Target: ribosome-binding factor A from Candidatus Tremblaya phenacola (possibly one domain of it).
Target sequence: MSFEHIKNPLSYKRSISRLKYELLNILSNTEELRDNIITTQNLVLTKDRKRLIVSFSSLFGNINKVARMLSSYSKTICRILYARVNLKGFPRLTFIPVSKS
Starting nanobody, numbered sequentially like the target: EVQLVESGGGVVQPGGSLRLSCVASRIISRLHGMAWYRQTPGNQRDWLATILEGGATHYADSVKGRFTVSRDNAKNTVYLQMNSLRPEDTALYYCRDLVKDYWGQGTLVTVSS

Backbone model:
Amino acid sequence: MSFEHIKNPLSYKRSISRLKYELLNILSNTEELRDNIITTQNLVLTKDRKRLIVSFSSLFGNINKVARMLSSYSKTICRILYARVNLKGFPRLTFIPVSKS
Amino acid sequence: EVQLVESGGGVVQPGGSLRLSCVASRIISRLHGMAWYRQTPGNQRDWLATILEGGATHYADSVKGRFTVSRDNAKNTVYLQMNSLRPEDTALYYCRDLVKDYWGQGTLVTVSS
Repeated sequence: MSFEHIKNPLSYKRSISRLKYELLNILSNTEELRDNIITTQNLVLTKDRKRLIVSFSSLFGNINKVARMLSSYSKTICRILYARVNLKGFPRLTFIPVSKS
Repeated sequence: EVQLVESGGGVVQPGGSLRLSCVASRIISRLHGMAWYRQTPGNQRDWLATILEGGATHYADSVKGRFTVSRDNAKNTVYLQMNSLRPEDTALYYCRDLVKDYWGQGTLVTVSS
């Protein structure tokens, strides 16, 4: 299943849920990031499919420092994510801070 | 062509208030998620506040309780109300369209005694 072929709302929901799961796994297992305890709130693929927008929060650390670190790893994270969920189109990851809940 | 234009910056004493505006051109179409950032010389831009399409807001700890982001969809405008300003708030302030990743050119805020 690829994101380019999602026409069914249930299939879309399953794809987003799988993507969120794998992203959280990557972040929790990345040595430079795991101590910040990063959680994701929303994942949104843009209509042109060029960008995957990730809303995140961090339990520890300065949120702007964490955001810059995530941005520096974004291509690597995207490549790992593509490999795990067969993400077609290879979108650019953009990390957007949100408030802790 | 400029898609986002910030305004409302100026010089203010500590403890003062300013209201910044960010007007989006029709090319951006509708206000999606919008955010405010600021930058001091020699540093990268720091995120301050986000207002989502549905009206939900998020704030960095450094400004929570002092700054309020709001939107007026009819005017395609996002605002940043800044209260209890401190010298540390002196910076160039930018708005950003989170969907299209457009930035304005910034508006300068100076807080000095």
The structures and binding effects described here are all computed predictions, and only experiments could confirm them.

The first candidate changes the starting design, which serves as the current lead, at two positions in CDR3: Arg96Asn/Lys100Ile. In the lead, Arg96 lies close to the target's Thr94 and Ile96, and Lys100 just reaches the target's Arg51. The pair is predicted to destabilize the complex, so the lead stays as it is. The new side chains cannot be placed reliably, and the light contacts of the old ones do not explain the loss.

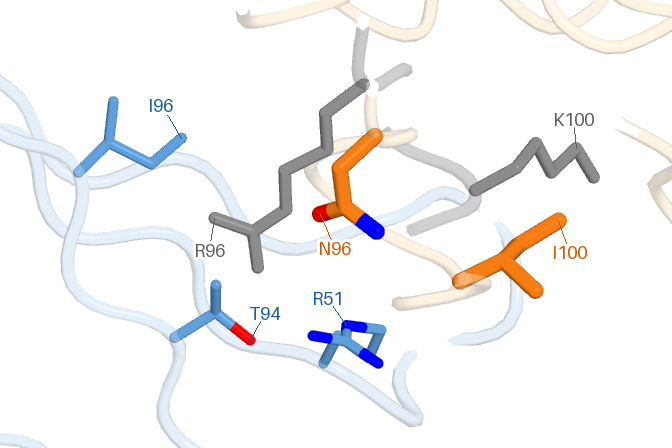
Arg96Asn and Lys100Ile in CDR3, with old side chains in gray, new ones in orange, and the target's Arg51, Thr94 and Ile96 in blue. Throughout, dashed lines are the polar contacts of just the one model drawn; the text follows the consensus of the predictions, so the two can differ.

The next candidate is Tyr59Arg/Asp101Gln. Tyr59, in CDR2, hydrogen-bonds through its backbone to the target's Ser99. Asp101, in CDR3, packs against the target's Arg51 and forms a salt bridge with it. Together the changes are predicted to destabilize the complex strongly, and neither is kept. No dependable contacts can be read for the new residues. A likely contributor is the loss of negative charge at 101, since neutral glutamine cannot form a salt bridge with Arg51.

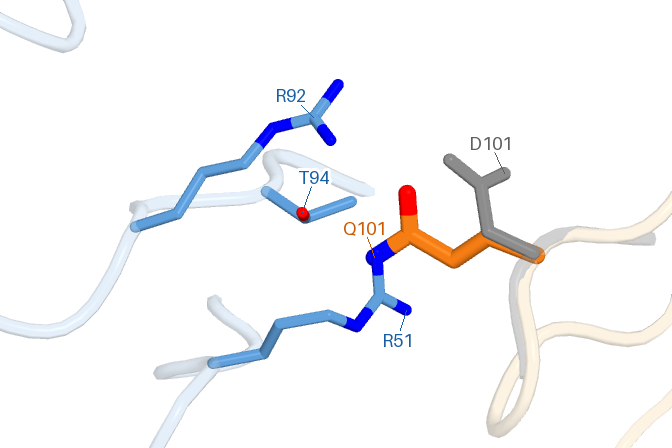
Asp101Gln laid onto the earlier design's pose, with the target's Arg51, Arg92 and Thr94.

His58Lys/Tyr59Arg changes two neighbors in CDR2. His58 packs on the target's Val98 and Ser99, and its side chain hydrogen-bonds to the backbone of Ser99; Tyr59 contributes its own backbone hydrogen bond to Ser99. The complex is predicted to be strongly destabilized, and the lead is unchanged. The model gives no trustworthy placement for either new side chain. Two long, positively charged residues probably suit this compact patch beside Val98 poorly, though the pair does not show which one costs more.

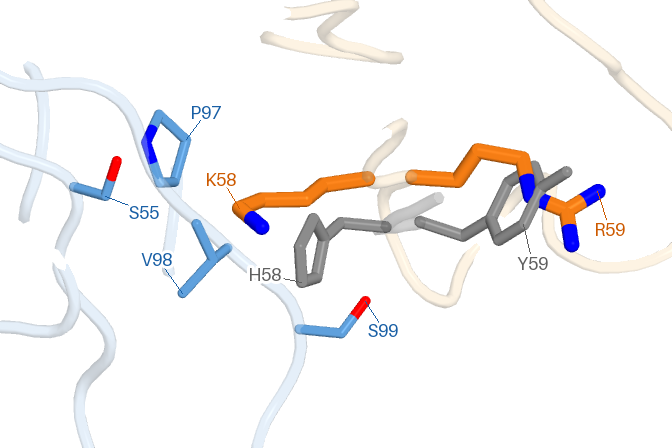
His58Lys and Tyr59Arg in CDR2, with the target's Ser55, Pro97, Val98 and Ser99.

In Thr50Ser/Asp101Tyr, the CDR2 residue Thr50 starts with only a light contact to the target's Pro97, while Asp101 holds its salt bridge to Arg51. This candidate is predicted to destabilize the complex, and the current lead remains. The new contacts are unresolved. Tyrosine carries no negative charge to pair with Arg51, which may account for part of the loss; the share due to Thr50Ser is unknown.

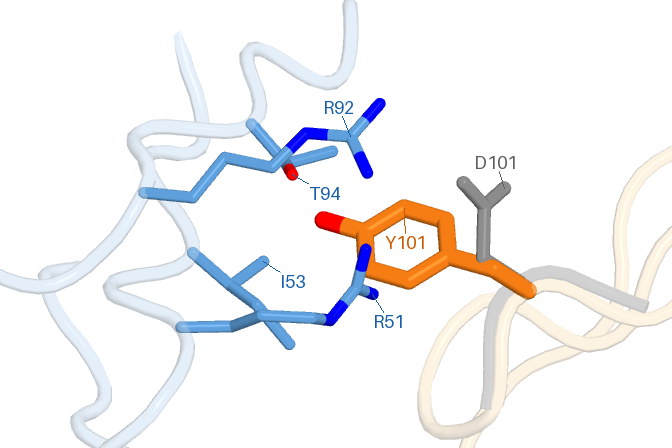
Asp101Tyr laid onto the earlier design's pose, with the target's Arg51, Ile53, Arg92 and Thr94.

His58Met/Arg96Ala comes next. His58 has the packing and side-chain hydrogen bond at Val98 and Ser99 already described, and Arg96 sits lightly against Thr94 and Ile96. The prediction is a strong destabilization, so both changes are dropped. Neither replacement is placed with confidence. Methionine offers bulk but is a poor substitute for histidine's hydrogen bond to Ser99, a plausible part of the cost.

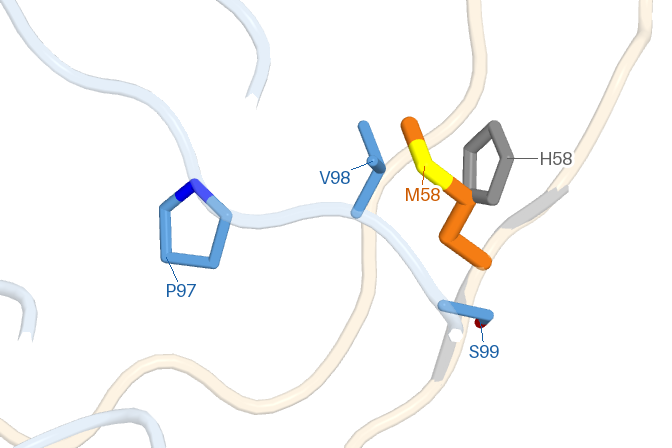
His58Met laid onto the earlier design's pose, with the target's Pro97, Val98 and Ser99.

Tyr59Val/Arg96Lys replaces the residue whose backbone bonds to Ser99 and, again, the arginine near Thr94 and Ile96. The candidate is predicted to destabilize the complex, and the lead stands. Its interface is not reliably modelled. The old contacts give no clear reason: the bond at 59 comes from the backbone, which valine also has, and lysine keeps the positive charge at 96.

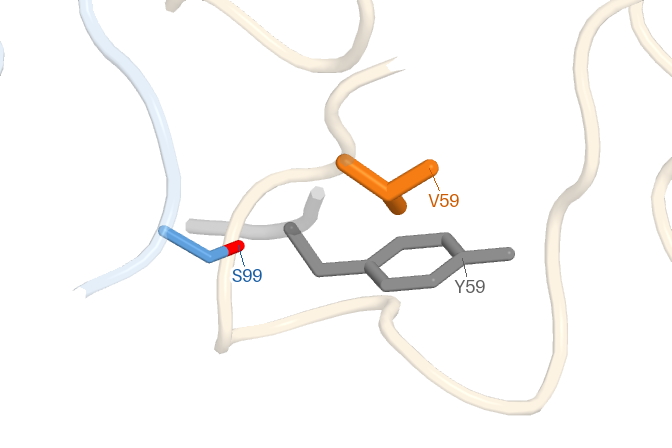
Tyr59Val in CDR2, with the target's Ser99.

Thr50Val/Arg96Lys pairs that same lysine with a change at Thr50, which lies near Pro97 without a firm contact. A large destabilization is predicted, and the current lead is retained. The new side chains have no dependable position. Valine is close to threonine in size but lacks its hydroxyl, so lost polarity may matter, although nothing in the lead's contacts shows this directly.

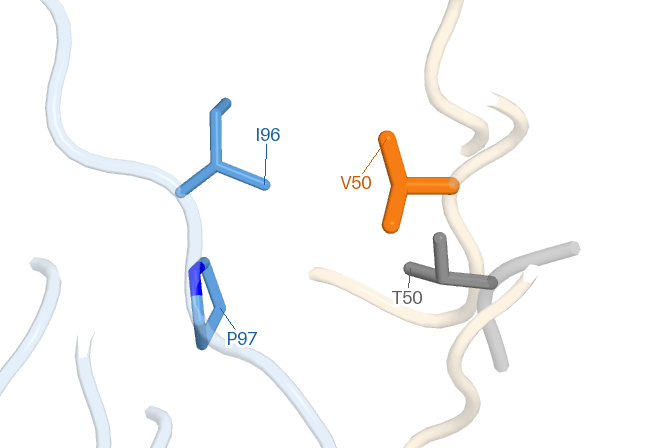
Thr50Val in CDR2, with the target's Ile96 and Pro97.

Tyr59Phe/Leu98Phe introduces two phenylalanines. Tyr59 makes its backbone bond to Ser99; Leu98, in CDR3, packs on the target's Ile96 and hydrogen-bonds through its backbone to Arg51. This candidate is predicted to stabilize the complex, and both changes are carried forward as the new current lead. Phe98 still packs on Ile96, while Phe59 keeps only a slight contact with Ser99. Elsewhere, His32 now packs on Ile53 and the side chain of Thr50 hydrogen-bonds to the backbone of Pro97, whereas the backbone bond from 98 and Asp101's contacts with Arg51 disappear. The larger aromatic surface at 98 probably suits the hydrophobic Ile96, but the gain belongs to the pair.

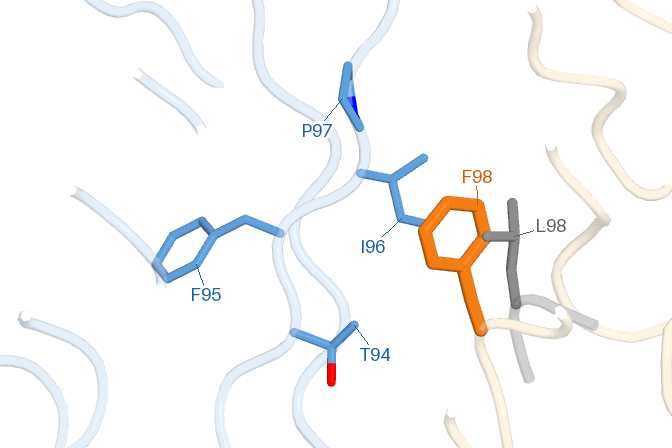
Leu98Phe in CDR3, with the target's Thr94, Phe95, Ile96 and Pro97.

Thr50Ile/Phe98Asp works on that lead. Thr50 holds the backbone of Pro97 with its side chain, and Phe98 packs on Ile96. The changes are predicted to destabilize the complex strongly, and neither is kept. No firm contacts emerge for the new residues. Isoleucine has no hydroxyl with which to hydrogen-bond, and aspartate puts a charge where a hydrophobic ring met Ile96; either could contribute.

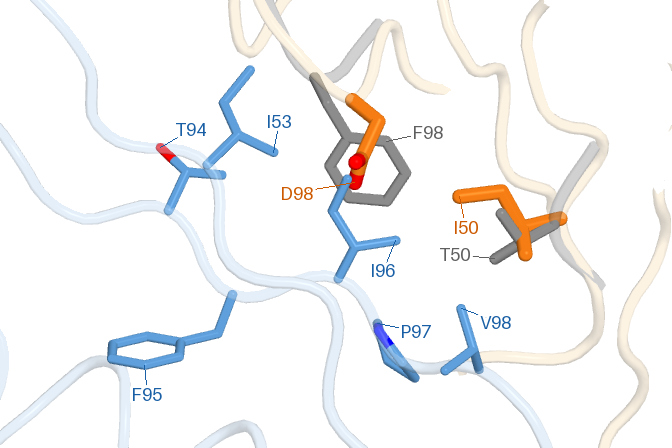
Phe98Asp and Thr50Ile laid onto the earlier design's pose, with the target's Ile53, Thr94, Phe95, Ile96, Pro97 and Val98.

Gly33Pro/Phe59Ser changes a CDR1 glycine with no steady target contact and the phenylalanine that lightly meets Ser99. The result is predicted to stabilize the complex, so both changes join the current lead. Pro33 packs on Ile53 and Ile96, and Ser59 keeps the same slight contact as before. Leu52 gains packing on Val98, while His32 gives up Ile53. Proline's added hydrophobic surface is a likely benefit, though Phe59Ser is not tested apart from it.

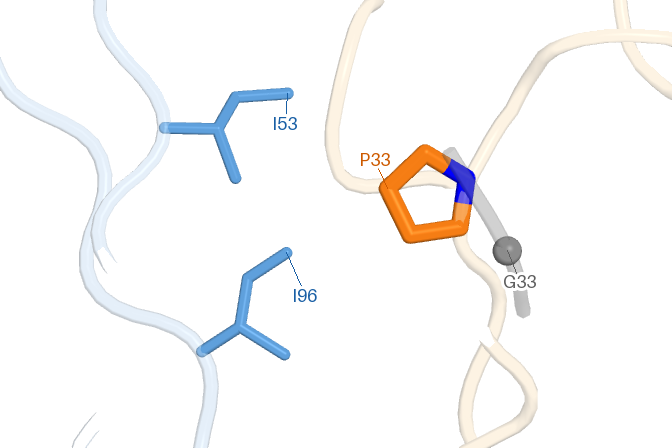
Gly33Pro in CDR1, with the target's Ile53 and Ile96.

Pro33Ser/Phe98Leu alters two residues that pack on the same strand region: Pro33 on Ile53 and Ile96, Phe98 on Thr94, Ile96 and Pro97. The pair is predicted to destabilize the complex strongly, leaving the lead in place. Its new contacts cannot be trusted. Both replacements probably offer less hydrophobic surface, serine being small and polar and leucine lacking the aromatic ring.

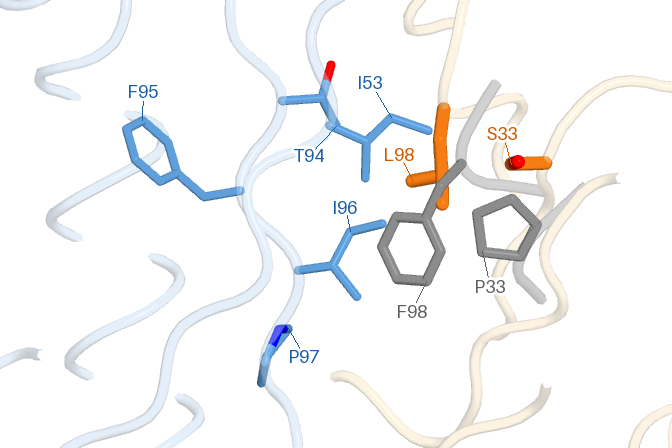
Phe98Leu and Pro33Ser, with the target's Ile53, Thr94, Phe95, Ile96 and Pro97.

Pro33Arg/Asp101Tyr changes the same proline together with Asp101, which in this lead forms a salt bridge with the target's Arg92. Strong destabilization is predicted, and the lead does not change. The replacements are not confidently placed. A charged arginine is a doubtful partner for two isoleucines, and tyrosine again removes the negative charge at 101, but the two effects cannot be separated.

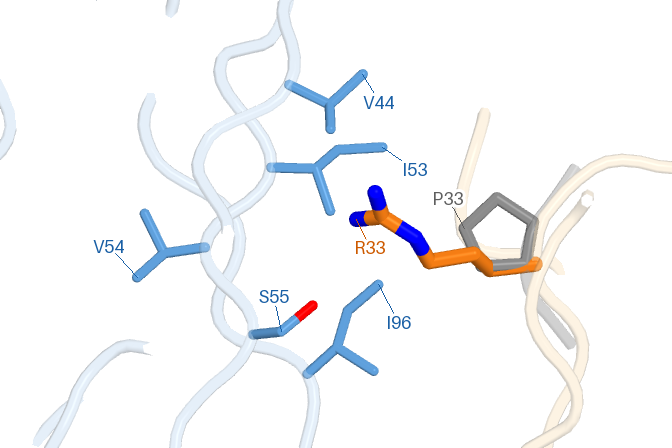
Pro33Arg laid onto the earlier design's pose, with the target's Val44, Ile53, Val54, Ser55 and Ile96.

His32Asp/Val99Glu moves to CDR1 and CDR3. His32 has no steady target contact; Val99 packs on the target's Thr46 and hydrogen-bonds through its backbone to Arg51. The candidate is predicted to stabilize the complex, and both changes are carried into the new current lead. Glu99 keeps those contacts and adds a side-chain hydrogen bond to the backbone of Lys47, which Asp32 also approaches. Thr50 now packs on Ile96 and Phe98 regains a backbone bond to Arg51, while Pro33 loses its packing on Ile53 and Ile96 and Phe98 its packing on Pro97. Two negative charges near a lysine are a reasonable explanation for the gain.

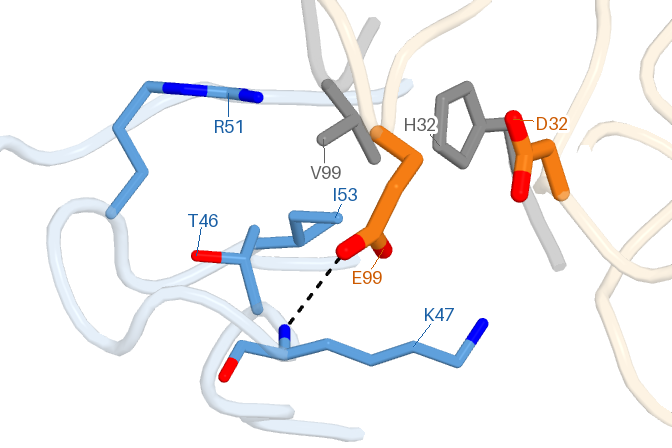
Val99Glu and His32Asp, with the target's Thr46, Lys47, Arg51 and Ile53.

Phe98Met/Asp101Thr follows. Phe98 packs on Thr94 and Ile96 and bonds to Arg51 through its backbone; Asp101 now only lightly meets Arg51. The complex is predicted to be strongly destabilized, and the lead is kept. Here the contacts are visible: Met98 retains Ile96 but loses Thr94 and the backbone bond, and Glu99 loses its bond to Lys47. Pro33 packing on Ile96 and a Gln44 hydrogen bond to Arg68 do not compensate. Flexible methionine may fill this site less well than an aromatic ring.

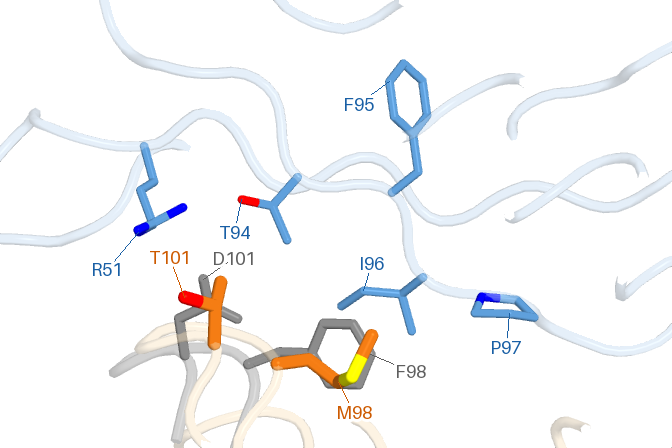
Phe98Met and Asp101Thr, with the target's Arg51, Thr94, Phe95, Ile96 and Pro97.

Thr50Glu/Phe98Ile replaces Thr50, which packs on Ile96 and hydrogen-bonds to the backbone of Pro97, along with the phenylalanine on Thr94 and Ile96. The two changes are predicted to destabilize the complex strongly, and the lead holds. The model leaves their contacts uncertain. Glutamate is larger than threonine and charged, and isoleucine lacks the aromatic ring, so both may fit poorly.

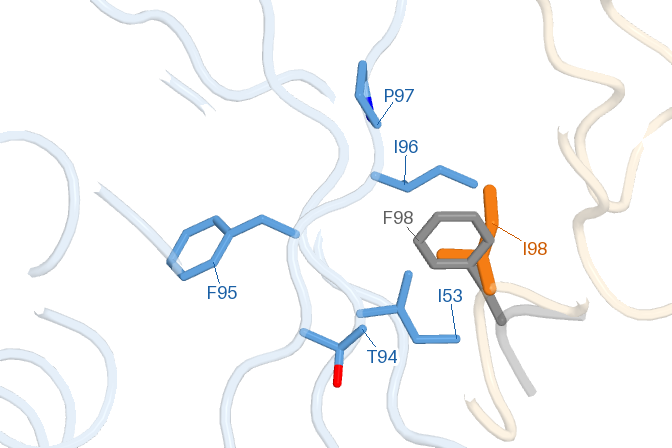
Phe98Ile laid onto the earlier design's pose, with the target's Ile53, Thr94, Phe95, Ile96 and Pro97.

His58Lys/Phe98Glu touches two well-connected positions. His58 packs on Val98 and Ser99 and hydrogen-bonds to both the backbone and side chain of Ser99; Phe98 keeps the contacts just described. A strong destabilization is predicted, and neither change is retained. No reliable new contacts can be assigned. Glutamate's charge is probably unwelcome against Ile96, while lysine gives up the histidine ring beside Val98.

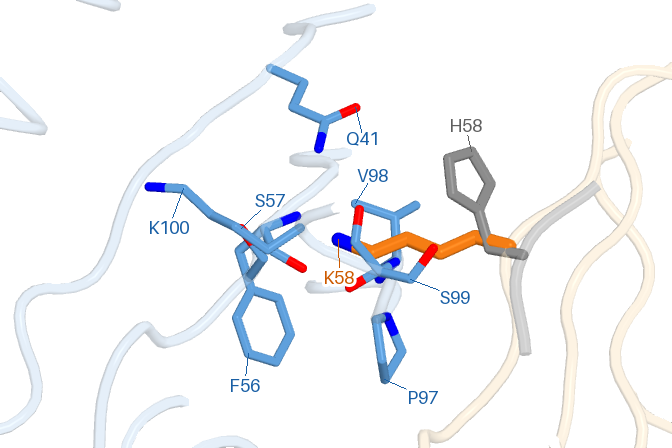
His58Lys laid onto the earlier design's pose, with the target's Gln41, Phe56, Ser57, Pro97, Val98, Ser99 and Lys100.

Ala56Gly/Lys100Tyr changes a CDR2 residue with no steady target contact and a CDR3 lysine that lies near Arg51. The candidate is predicted to leave the stability of the complex about the same, and the current lead is not replaced. Gly56 also makes no steady contact, and Tyr100 sits lightly by Asp48 and Arg51. Pro33 gains packing on Ile53 as Phe98 loses its backbone bond to Arg51, a mixed exchange consistent with little net effect.

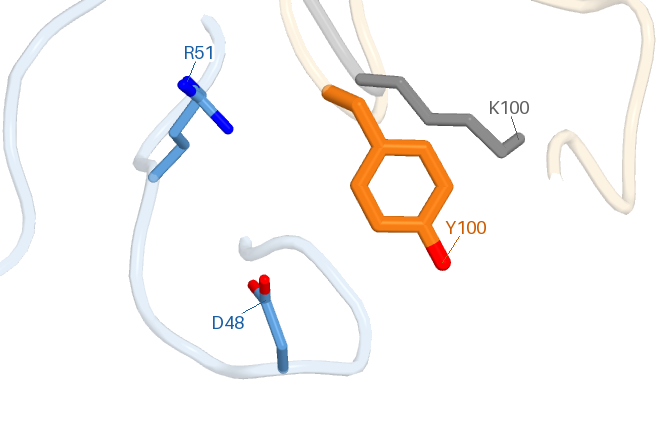
Lys100Tyr in CDR3, with the target's Asp48 and Arg51.

The best design is therefore the lead carrying His32Asp, Gly33Pro, Tyr59Ser, Leu98Phe and Val99Glu, predicted to stabilize the complex strongly relative to the start.
Final design: EVQLVESGGGVVQPGGSLRLSCVASRIISRLDPMAWYRQTPGNQRDWLATILEGGATHSADSVKGRFTVSRDNAKNTVYLQMNSLRPEDTALYYCRDFEKDYWGQGTLVTVSS

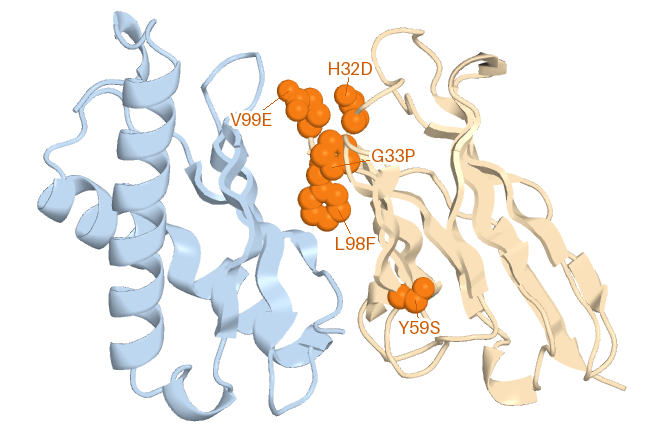
The whole final complex, with the target in pale blue, the binder in pale orange, and the side chains that differ from the start as orange spheres.

For this target, the predictions favor an aromatic residue at binder position 98, against Thr94 and Ile96. Phenylalanine arrives in a stabilizing pair, and every later candidate that replaces it, whether with a charged or an aliphatic side chain, fares much worse, always alongside a second change. Position 58 favors histidine, which combines packing on Val98 with hydrogen bonds to Ser99; lysine and methionine both appear only in strongly destabilized pairs. At 50, threonine is the safest choice, being small and able to hydrogen-bond to Pro97's backbone.

Near Lys47, acidic residues at 32 and 99 look favorable as a pair. Proline at 33 is preferred to serine or arginine, even though its packing varies between leads. Keeping aspartate at 101 is prudent, because every candidate that removes it does worse, though its arginine contacts also shift. Position 59 is more permissive: phenylalanine and serine both occur in improved designs, while arginine and valine occur in weaker ones. The framework residues Gln44, Arg45, Asp46 and Trp47 engage the target's Ile63, Asn64, Arg68, Pro97 and Val98 in the final model; they are never varied, so keeping them is a precaution rather than a tested lesson. Above all, the predictions advise against placing charge at 98 or giving up the hydrogen-bonding histidine at 58.